Designing an antibody Fv against a cold-shock protein

The target is a cold-shock protein from an Actinomycetes bacterium: MPQGTIKSYDTTSRSGVILDDQKRELAFDNDSFRHSGVRLFRIGQRVKYQLVGHAERAQVRDLTIVTL

The starting Fv, with heavy (H:) and light (L:) chains each numbered sequentially: VH: EVQLQESGTELVKPGASVKISCKASGYTLSYSVFHWVKQRPEQGLEWIGYILSSNGYTKYNEKFKVKATLTADQSSSTAYMQLNSLTSEDSAVYFCKRNGTIHSPMDYWGQGTTLTVSS VL: DIELTQSPSSLSASLGGKVTITCKASQDIEGGIGWYQHKPGKGPRLLIHYTSILAPGIPSRFRGSGSGRDYSFSISNLEGGDIATYYCLQTLLSYTFGGGTKLEIK

In silico complex, binder last:
């Protein structure tokens, strides 16, 4: 699974930005993590996710914290 | 302090287009997500969509997918919303909001832009 | 689509008093609700997020509670500066605002 780091998170809108290991910014919102059990993210948190769709329209799915 | 400055009040004719701007100032604006919200007294507040300013990624409320187009210019730290084919239903106050980031951790709202589509 | 039914649409109360505003969602929103204050000529101001968490700088006389589909927001020790319209917002699936509550203080 791809991994990245949380660089922005707004608890009100439950949306934010992941920076992947290739320095790309990926937007996410509640649809990305609503079923993962995560209530909130902290800036600097390592995360793992799937990308669904093509290129610049890819959506972040199954977003969760990297444990261990 | 980070501030969001929206474009001024607009009076336009039906059928025209308008482009509303939302300029952020302050610390660096890396990782900026801008949300847009419509306010009408009878309809309350409605979410329009958001844009990630660095790469132009957008997500829209389906109700606004044809009406609104979100763009951004990272170098000027400005988000834009264009509204097309204006009708009286588009007369409203439009707010932009920027998500908190590592450099500006609180979210901020613009002062609102009043759009009046002629009577 | 998730609908929010906010009640009441308006209310009037005395300085130093307490008011309560409710939001009922059309489905379980898992606590994904916030509360905003809006005054004319200014942008909305976040008061409470994720049901009960105070936004930075917001005094504890603002409180939120609830679960599932049913959420409440209260203001104690009402001050003249609390004259505003108040909105709830759900963020579980897309974003939906409540209809608003106009508060007047006598």
């Amino acid at each position: 699974m791809p991994q990245g780091t949380i660089k922005s998170y707004d608890t009100t809108s439950r949306s934010g930005v992941i920076l992947d290991d290739q320095k790309r910014e990926l937007a996410f919102d509640n649809d990305s993590f609503r079923h993962s059990g995560v209530r909130l993210f902290r800036i600097g948190q390592r995360v793992k996710y799937q990308l669904v769709g093509h290129a610049e329209r890819a959506q972040v799915r199954d977003l969760t914290i990297v444990t261990l | 302090e980070v501030q969001l400055q929206e474009s001024g009040t607009e009076l336009v004719k039906p059928g025209a287009s308008v482009k509303i701007s939302c300029k952020a100032s302050g610390y660096t604006l890396s990782y900026s997500v801008f949300h847009w919200v419509k306010q009408r007294p009878e309809q309350g507040l409605e979410w329009i969509g958001y844009i990630l300013s660095s790469n132009g990624y957008t997500k829209y409320n389906e109700k606004f997918k044809v009406k609104a187009t979100l763009t951004a210019d990272q170098s000027s730290s400005t988000a834009y919303m264009q509204l097309n084919s204006l009708t009286s239903e588009d007369s409203a106050v439009y707010f932009c909001k920027r998500n908190g980031t590592i450099h500006s951790p609180m979210d901020y709202w613009g002062q609102g832009t009043t759009l009046t589509v002629s009577s | 689509d998730i609908e929010l039914t906010q009640s009441p649409s308006s209310l009037s109360a005395s300085l130093g008093g307490k008011v309560t505003i409710t939001c009922k969602a059309s489905q379980d929103i898992e606590g994904g609700i916030g509360w905003y204050q809006h005054k004319p000529g200014k942008g909305p101001r976040l008061l409470i997020h994720y049901t009960s968490i105070l936004a930075p700088g917001i005094p504890s006389r603002f409180r939120g509670s609830g679960s599932g589909r049913d959420y409440s927001f209260s203001i104690s020790n009402l001050e003249g500066g609390d004259i505003a319209t108040y909105y709830c917002l759900q963020t579980l699936l897309s974003y939906t605002f409540g209809g608003g509550t106009k508060l007047e203080i006598k």

All structures and binding changes here are computed predictions, not measurements.

1. Problem: Is predicted binding impaired by H:Tyr57Arg? Solution: Yes, severely. In CDR-H2, the tyrosine rests against target Ala27 and Arg57. The mutant cannot be placed reliably, so its contacts are unknown, but trading a flat ring for a positive charge beside a target arginine is a plausible cause.

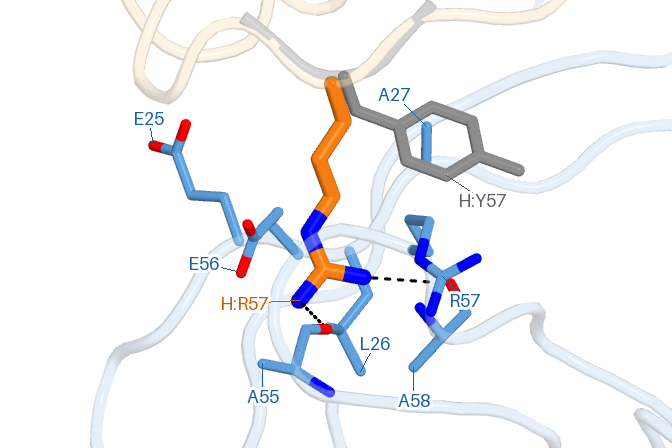
H:Tyr57Arg near target Ala27 and Arg57, with the old side chain gray, the new one orange and target residues blue. These views use one predicted model apiece and draw its polar contacts as dashes; only those that persist from model to model count as bonds in the text.

2. Problem: Is L:Tyr50Arg favourable or unfavourable for predicted binding? Solution: Neither; it looks neutral. This CDR-L2 tyrosine lies against target Arg39 and hydrogen-bonds to it, whereas arginine just brings a like charge close. Those contacts would suggest a penalty and don't explain the tie. The running best is unchanged.

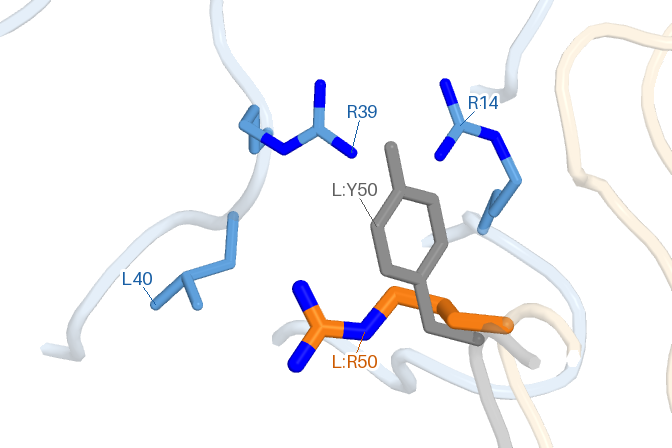
L:Tyr50Arg with target Arg14, Arg39 and Leu40.

3. Problem: Does predicted binding rise after H:Asn99Glu? Solution: No, it falls sharply. The CDR-H3 asparagine sits against target Asp10 and hydrogen-bonds to Ser13 and Ser15, including the Ser15 backbone. No dependable binding mode emerges for the mutant. Glutamate is longer, lacks the amide's donor group and would probably be repelled by Asp10.

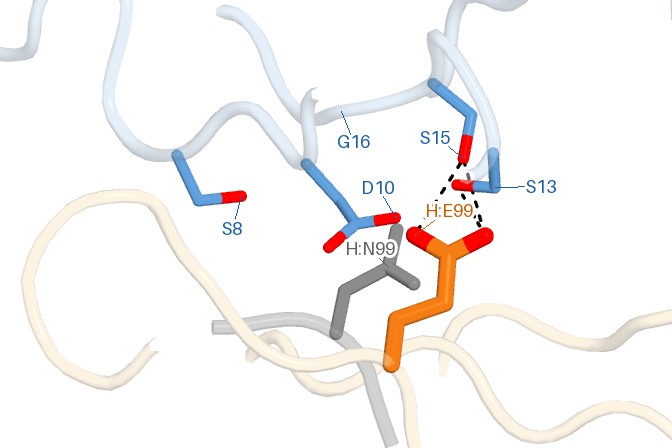
H:Asn99Glu with target Asp10, Ser13 and Ser15.

4. Problem: What would you expect from H:Tyr50Val? Solution: Expect much weaker binding. This CDR-H2 tyrosine both leans on target Asp29 and hydrogen-bonds to it. The mutant's placement is uncertain, but valine has no hydroxyl and probably lacks the reach to do either job.

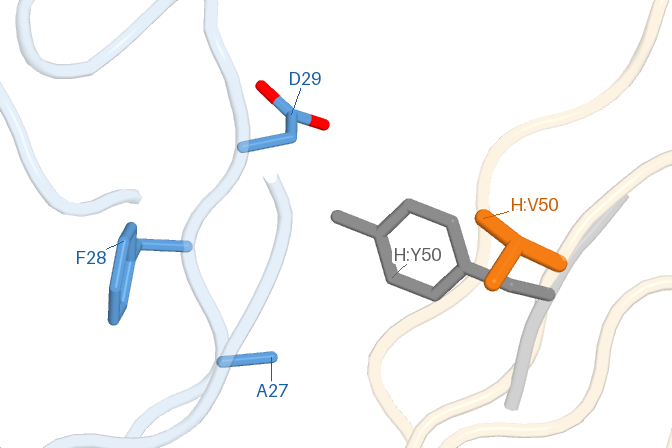
H:Tyr50Val, laid onto the earlier design's pose, with target Ala27, Phe28 and Asp29.

5. Problem: Does H:Leu52Phe impair modelled binding? Solution: Yes, badly. The CDR-H2 leucine nestles against target Val17, Glu25, Leu26 and Ala27, all strand residues. With phenylalanine, no trustworthy complex appears. The swap preserves hydrophobicity, so the likely trouble is fitting a larger, rigid ring into leucine's space.

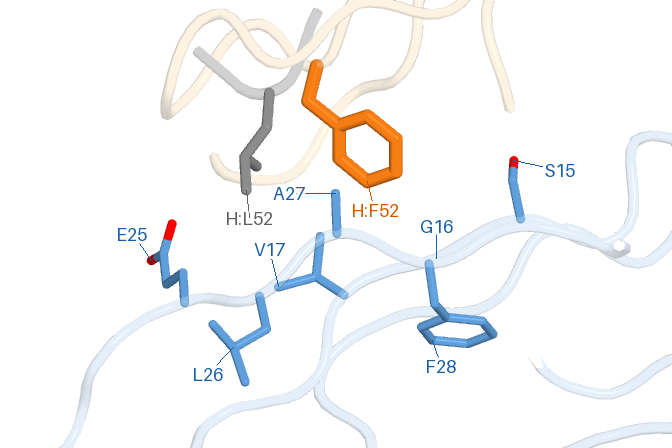
H:Leu52Phe with target Val17, Glu25, Leu26 and Ala27.

6. Problem: Is H:Tyr57Asn predicted to be favourable or unfavourable? Solution: Unfavourable. Asparagine finds a hydrogen bond to the backbone of target Glu56 but gives up the ring's contact with Ala27 and Arg57. Elsewhere, H:Asn99 loses its bond to target Ser13. Taken with the arginine mutant, this suggests that the ring's broad surface is what matters here.

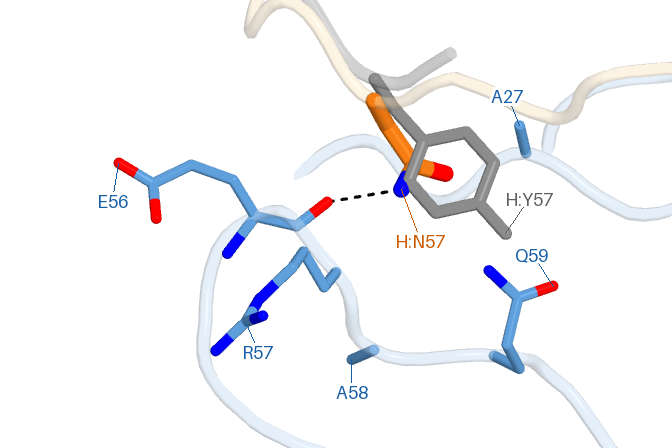
H:Tyr57Asn with target Ala27, Glu56 and Arg57.

7. Problem: Does computed binding rise after H:Asn55Lys? Solution: No, it drops steeply. This CDR-H2 asparagine hydrogen-bonds to the backbone of target Glu25, and the mutant's orientation on the target is unresolved. Lysine near glutamate sounds attractive, but a long, flexible side chain may be unable to reproduce a short-range backbone bond.

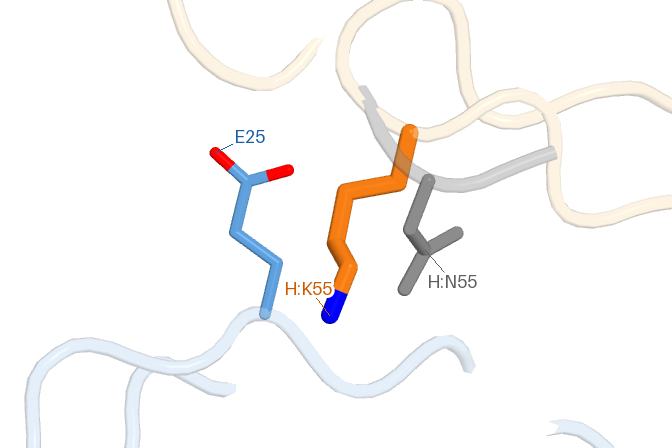
H:Asn55Lys with target Glu25.

8. Problem: What would you expect if L:Tyr95Arg were applied? Solution: Expect weaker binding, most likely. In CDR-L3, the tyrosine presses against target Ser13 and hydrogen-bonds to its backbone. Arginine retains a bond to that backbone but loses the snug contact, which implies that the ring contributes in its own right.

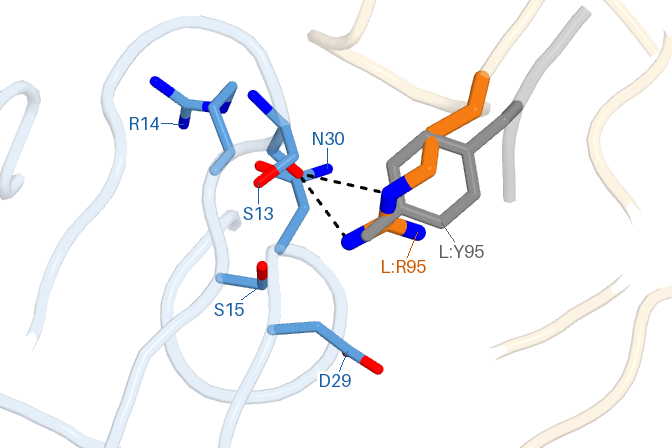
L:Tyr95Arg with target Ser13, Arg14 and Ser15.

9. Problem: Is predicted binding impaired by H:Leu52Tyr? Solution: Yes, greatly. Leucine's fit against target Val17 and the Glu25 to Ala27 stretch gives way to a complex too uncertain to interpret. Both aromatic swaps fare poorly, with or without a hydroxyl, which points to size and shape as the constraint.

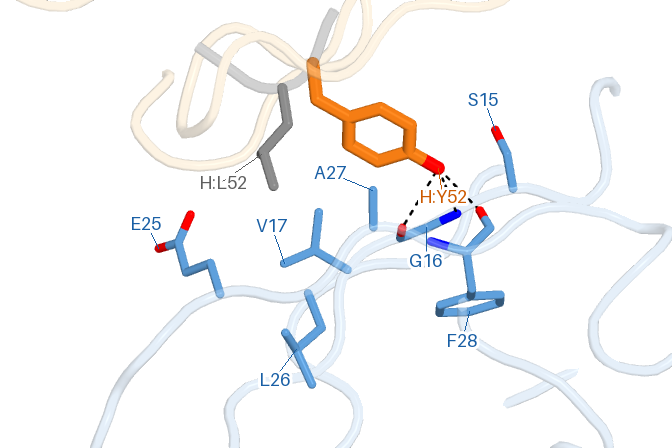
H:Leu52Tyr with target Val17, Glu25, Leu26 and Ala27.

10. Problem: Is L:Leu89Asp favourable or unfavourable for modelled binding? Solution: Strongly unfavourable. This CDR-L3 leucine only grazes target Thr12, and aspartate makes no lasting target contact. L:Tyr95 also loses its bond to the target Ser13 backbone. So little direct contact hardly explains so large a drop; the new charge may disturb the packing that supports the loop.

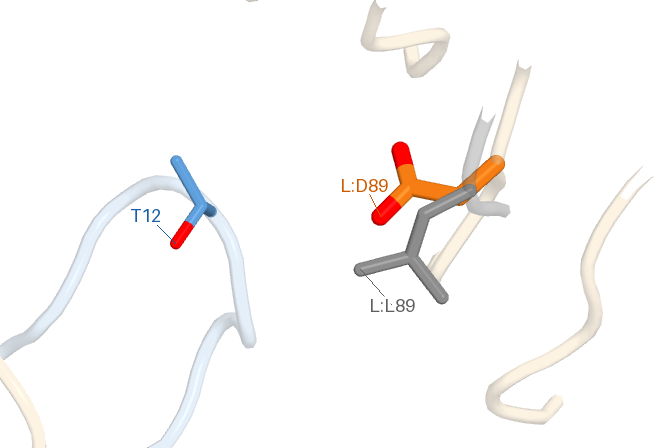
L:Leu89Asp with target Thr12.

11. Problem: Does predicted binding rise after H:His35Arg? Solution: No, it falls a long way. The CDR-H1 histidine hydrogen-bonds to target Ser15, while the mutant has no well-defined position on the target. Arginine can donate hydrogen bonds too, but its length and charge may be hard to accommodate here.

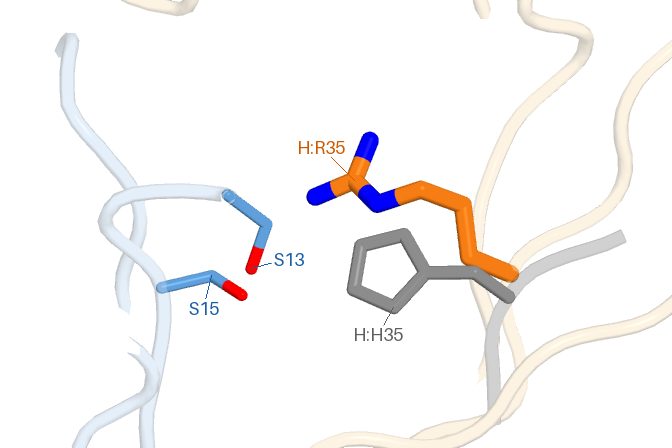
H:His35Arg with target Ser13 and Ser15.

12. Problem: What would you expect from H:Asn99Tyr? Solution: Expect far weaker binding. Asparagine fits beside target Asp10 while bonding to Ser13 and Ser15; the tyrosine version yields no credible docking. Since this swap is uncharged, repulsion cannot be the whole story at this position. The site probably needs a compact amide.

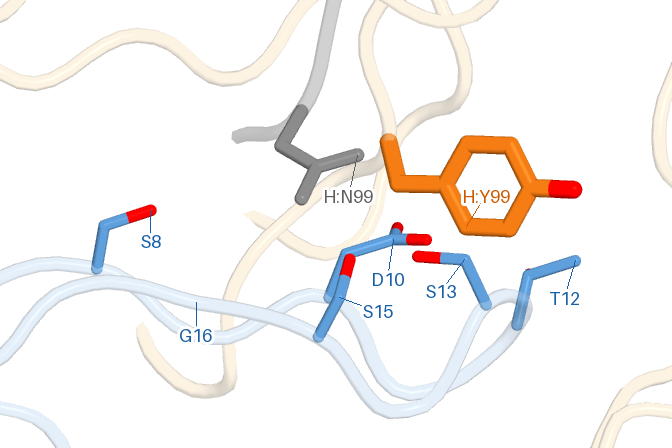
H:Asn99Tyr, laid onto the earlier design's pose, with target Asp10, Ser13 and Ser15.

13. Problem: Does H:Ser54Pro impair computed binding? Solution: Yes, heavily. The CDR-H2 serine hydrogen-bonds to target Glu25. The mutant's arrangement remains in doubt, but proline removes both the hydroxyl and the backbone NH and restricts the loop's shape. Any of these could be responsible.

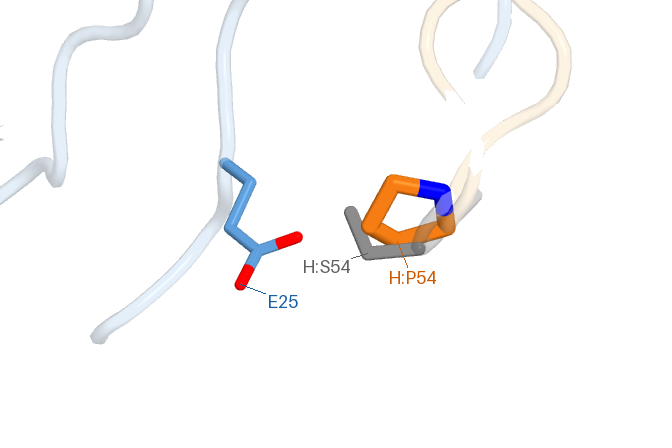
H:Ser54Pro with target Glu25.

14. Problem: Is H:Val33Ile favourable or unfavourable for predicted binding? Solution: Favourable. In CDR-H1, valine just brushes target Gly16 and Val17, whereas isoleucine settles against both. Its extra carbon apparently fills a small gap over the strand while keeping the same branched, nonpolar character. This mutant becomes the running best.

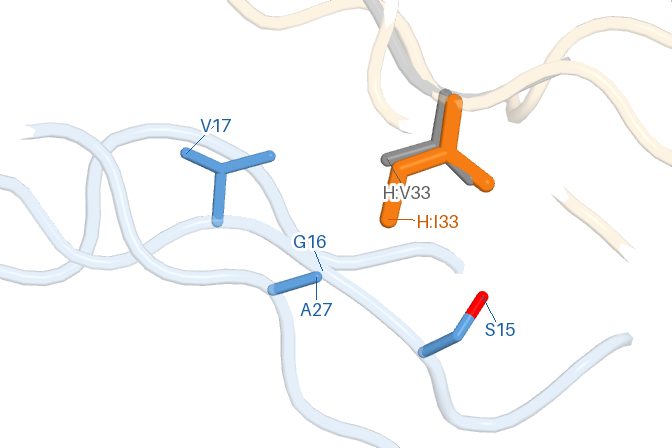
H:Val33Ile with target Gly16 and Val17.

15. Problem: Does predicted binding rise when H:Ile102Thr is added to the running best? Solution: Yes, it rises. This CDR-H3 isoleucine touches target Ile43 in the starting design but has no consistent partner in the running best. With threonine, the loop forms a backbone-to-backbone hydrogen bond with target Tyr9, perhaps because the smaller, polar side chain lets it shift. H:Asp107 is also no longer close to the like charge of target Asp10, which may help. The gain comes despite L:Tyr36 losing its packing against target Thr12, and L:Tyr50 against target Arg39. The swap is kept alongside H:Val33Ile.

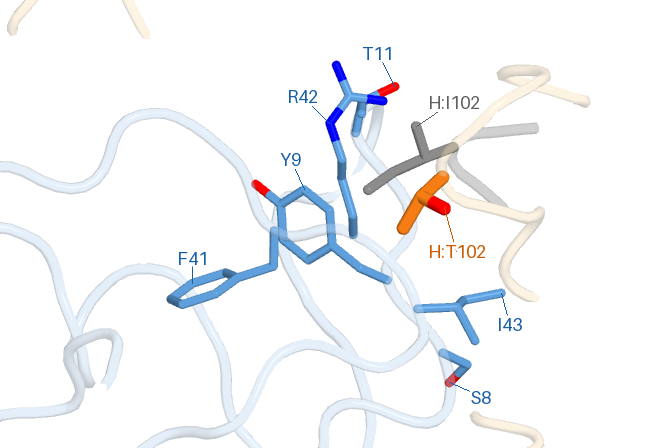
H:Ile102Thr with target Tyr9, Thr11 and Ile43.

16. Problem: What would you expect if H:Asn99His were applied to the running best? Solution: Expect weaker binding, probably. Histidine stays against target Asp10, touches Gly16 and hydrogen-bonds to Ser8, while L:Tyr50 regains its contact with target Arg39. However, asparagine's bonds to target Ser13 and Ser15 are gone. As with glutamate and tyrosine, a larger residue seems unable to replace that network, and the swap is dropped.

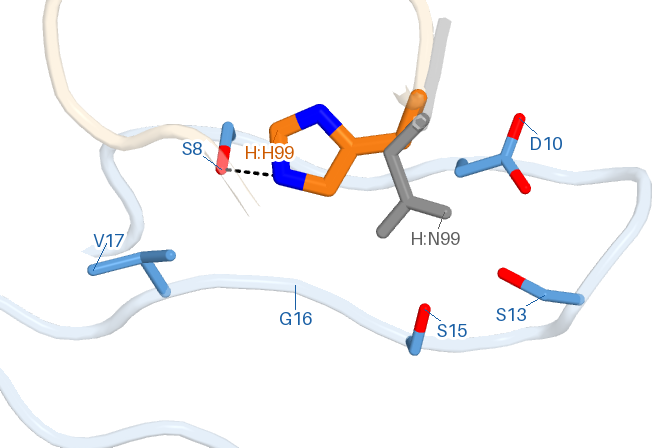
H:Asn99His with target Ser8, Asp10, Ser13, Ser15 and Gly16.

The best design overall carries H:Val33Ile and H:Ile102Thr. It is predicted to bind far better than the start, and its interface is modelled with confidence.

Its sequence is: VH: EVQLQESGTELVKPGASVKISCKASGYTLSYSIFHWVKQRPEQGLEWIGYILSSNGYTKYNEKFKVKATLTADQSSSTAYMQLNSLTSEDSAVYFCKRNGTTHSPMDYWGQGTTLTVSS VL: DIELTQSPSSLSASLGGKVTITCKASQDIEGGIGWYQHKPGKGPRLLIHYTSILAPGIPSRFRGSGSGRDYSFSISNLEGGDIATYYCLQTLLSYTFGGGTKLEIK

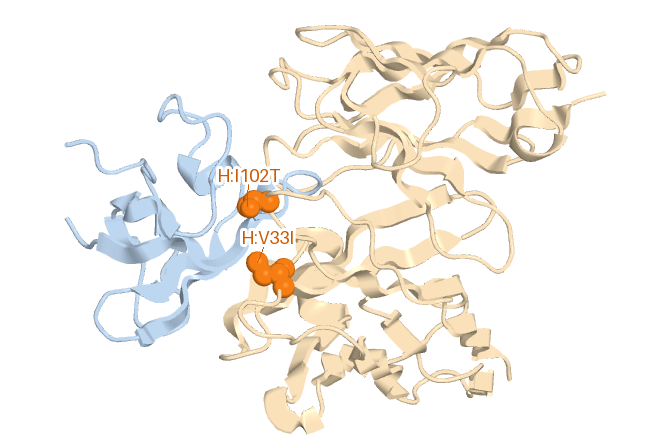
The final complex, with the target pale blue, the binder pale orange and the changed side chains, H:Ile33 and H:Thr102, as orange spheres.

So what does this target want? Along its strands, the predictions favor closely fitted aliphatic side chains: H:Ile33 over target Gly16 and Val17, and H:Leu52 against Val17 and Glu25 to Ala27. Around target Asp10, Ser13 and Ser15, they favor the small amide of H:Asn99. Target Glu25 is best met by the short polar residues H:Ser54 and H:Asn55, and threonine at H:102 goes with a backbone bond to target Tyr9.

Tyrosine is preferred at H:50 against target Asp29, at H:57 against Ala27 and Arg57, and at L:95 against Ser13. H:His35 and L:Leu89 also look worth keeping, although neither is a prominent contact in the final model. H:Tyr31 lies against target Lys7, Val17 and Glu25, and H:Lys59 and H:Lys97 form salt bridges with target Asp29 and Asp10 respectively, but these positions are untested.

The predictions argue against aromatic rings at H:52, larger residues at H:99, proline at H:54, and the charges tried at H:35, H:55, H:57, L:89 and L:95. L:50 tolerates arginine without benefit. What they favor is a modest change in size or polarity where contact is loose, with the existing rings and short hydrogen bonds left in place.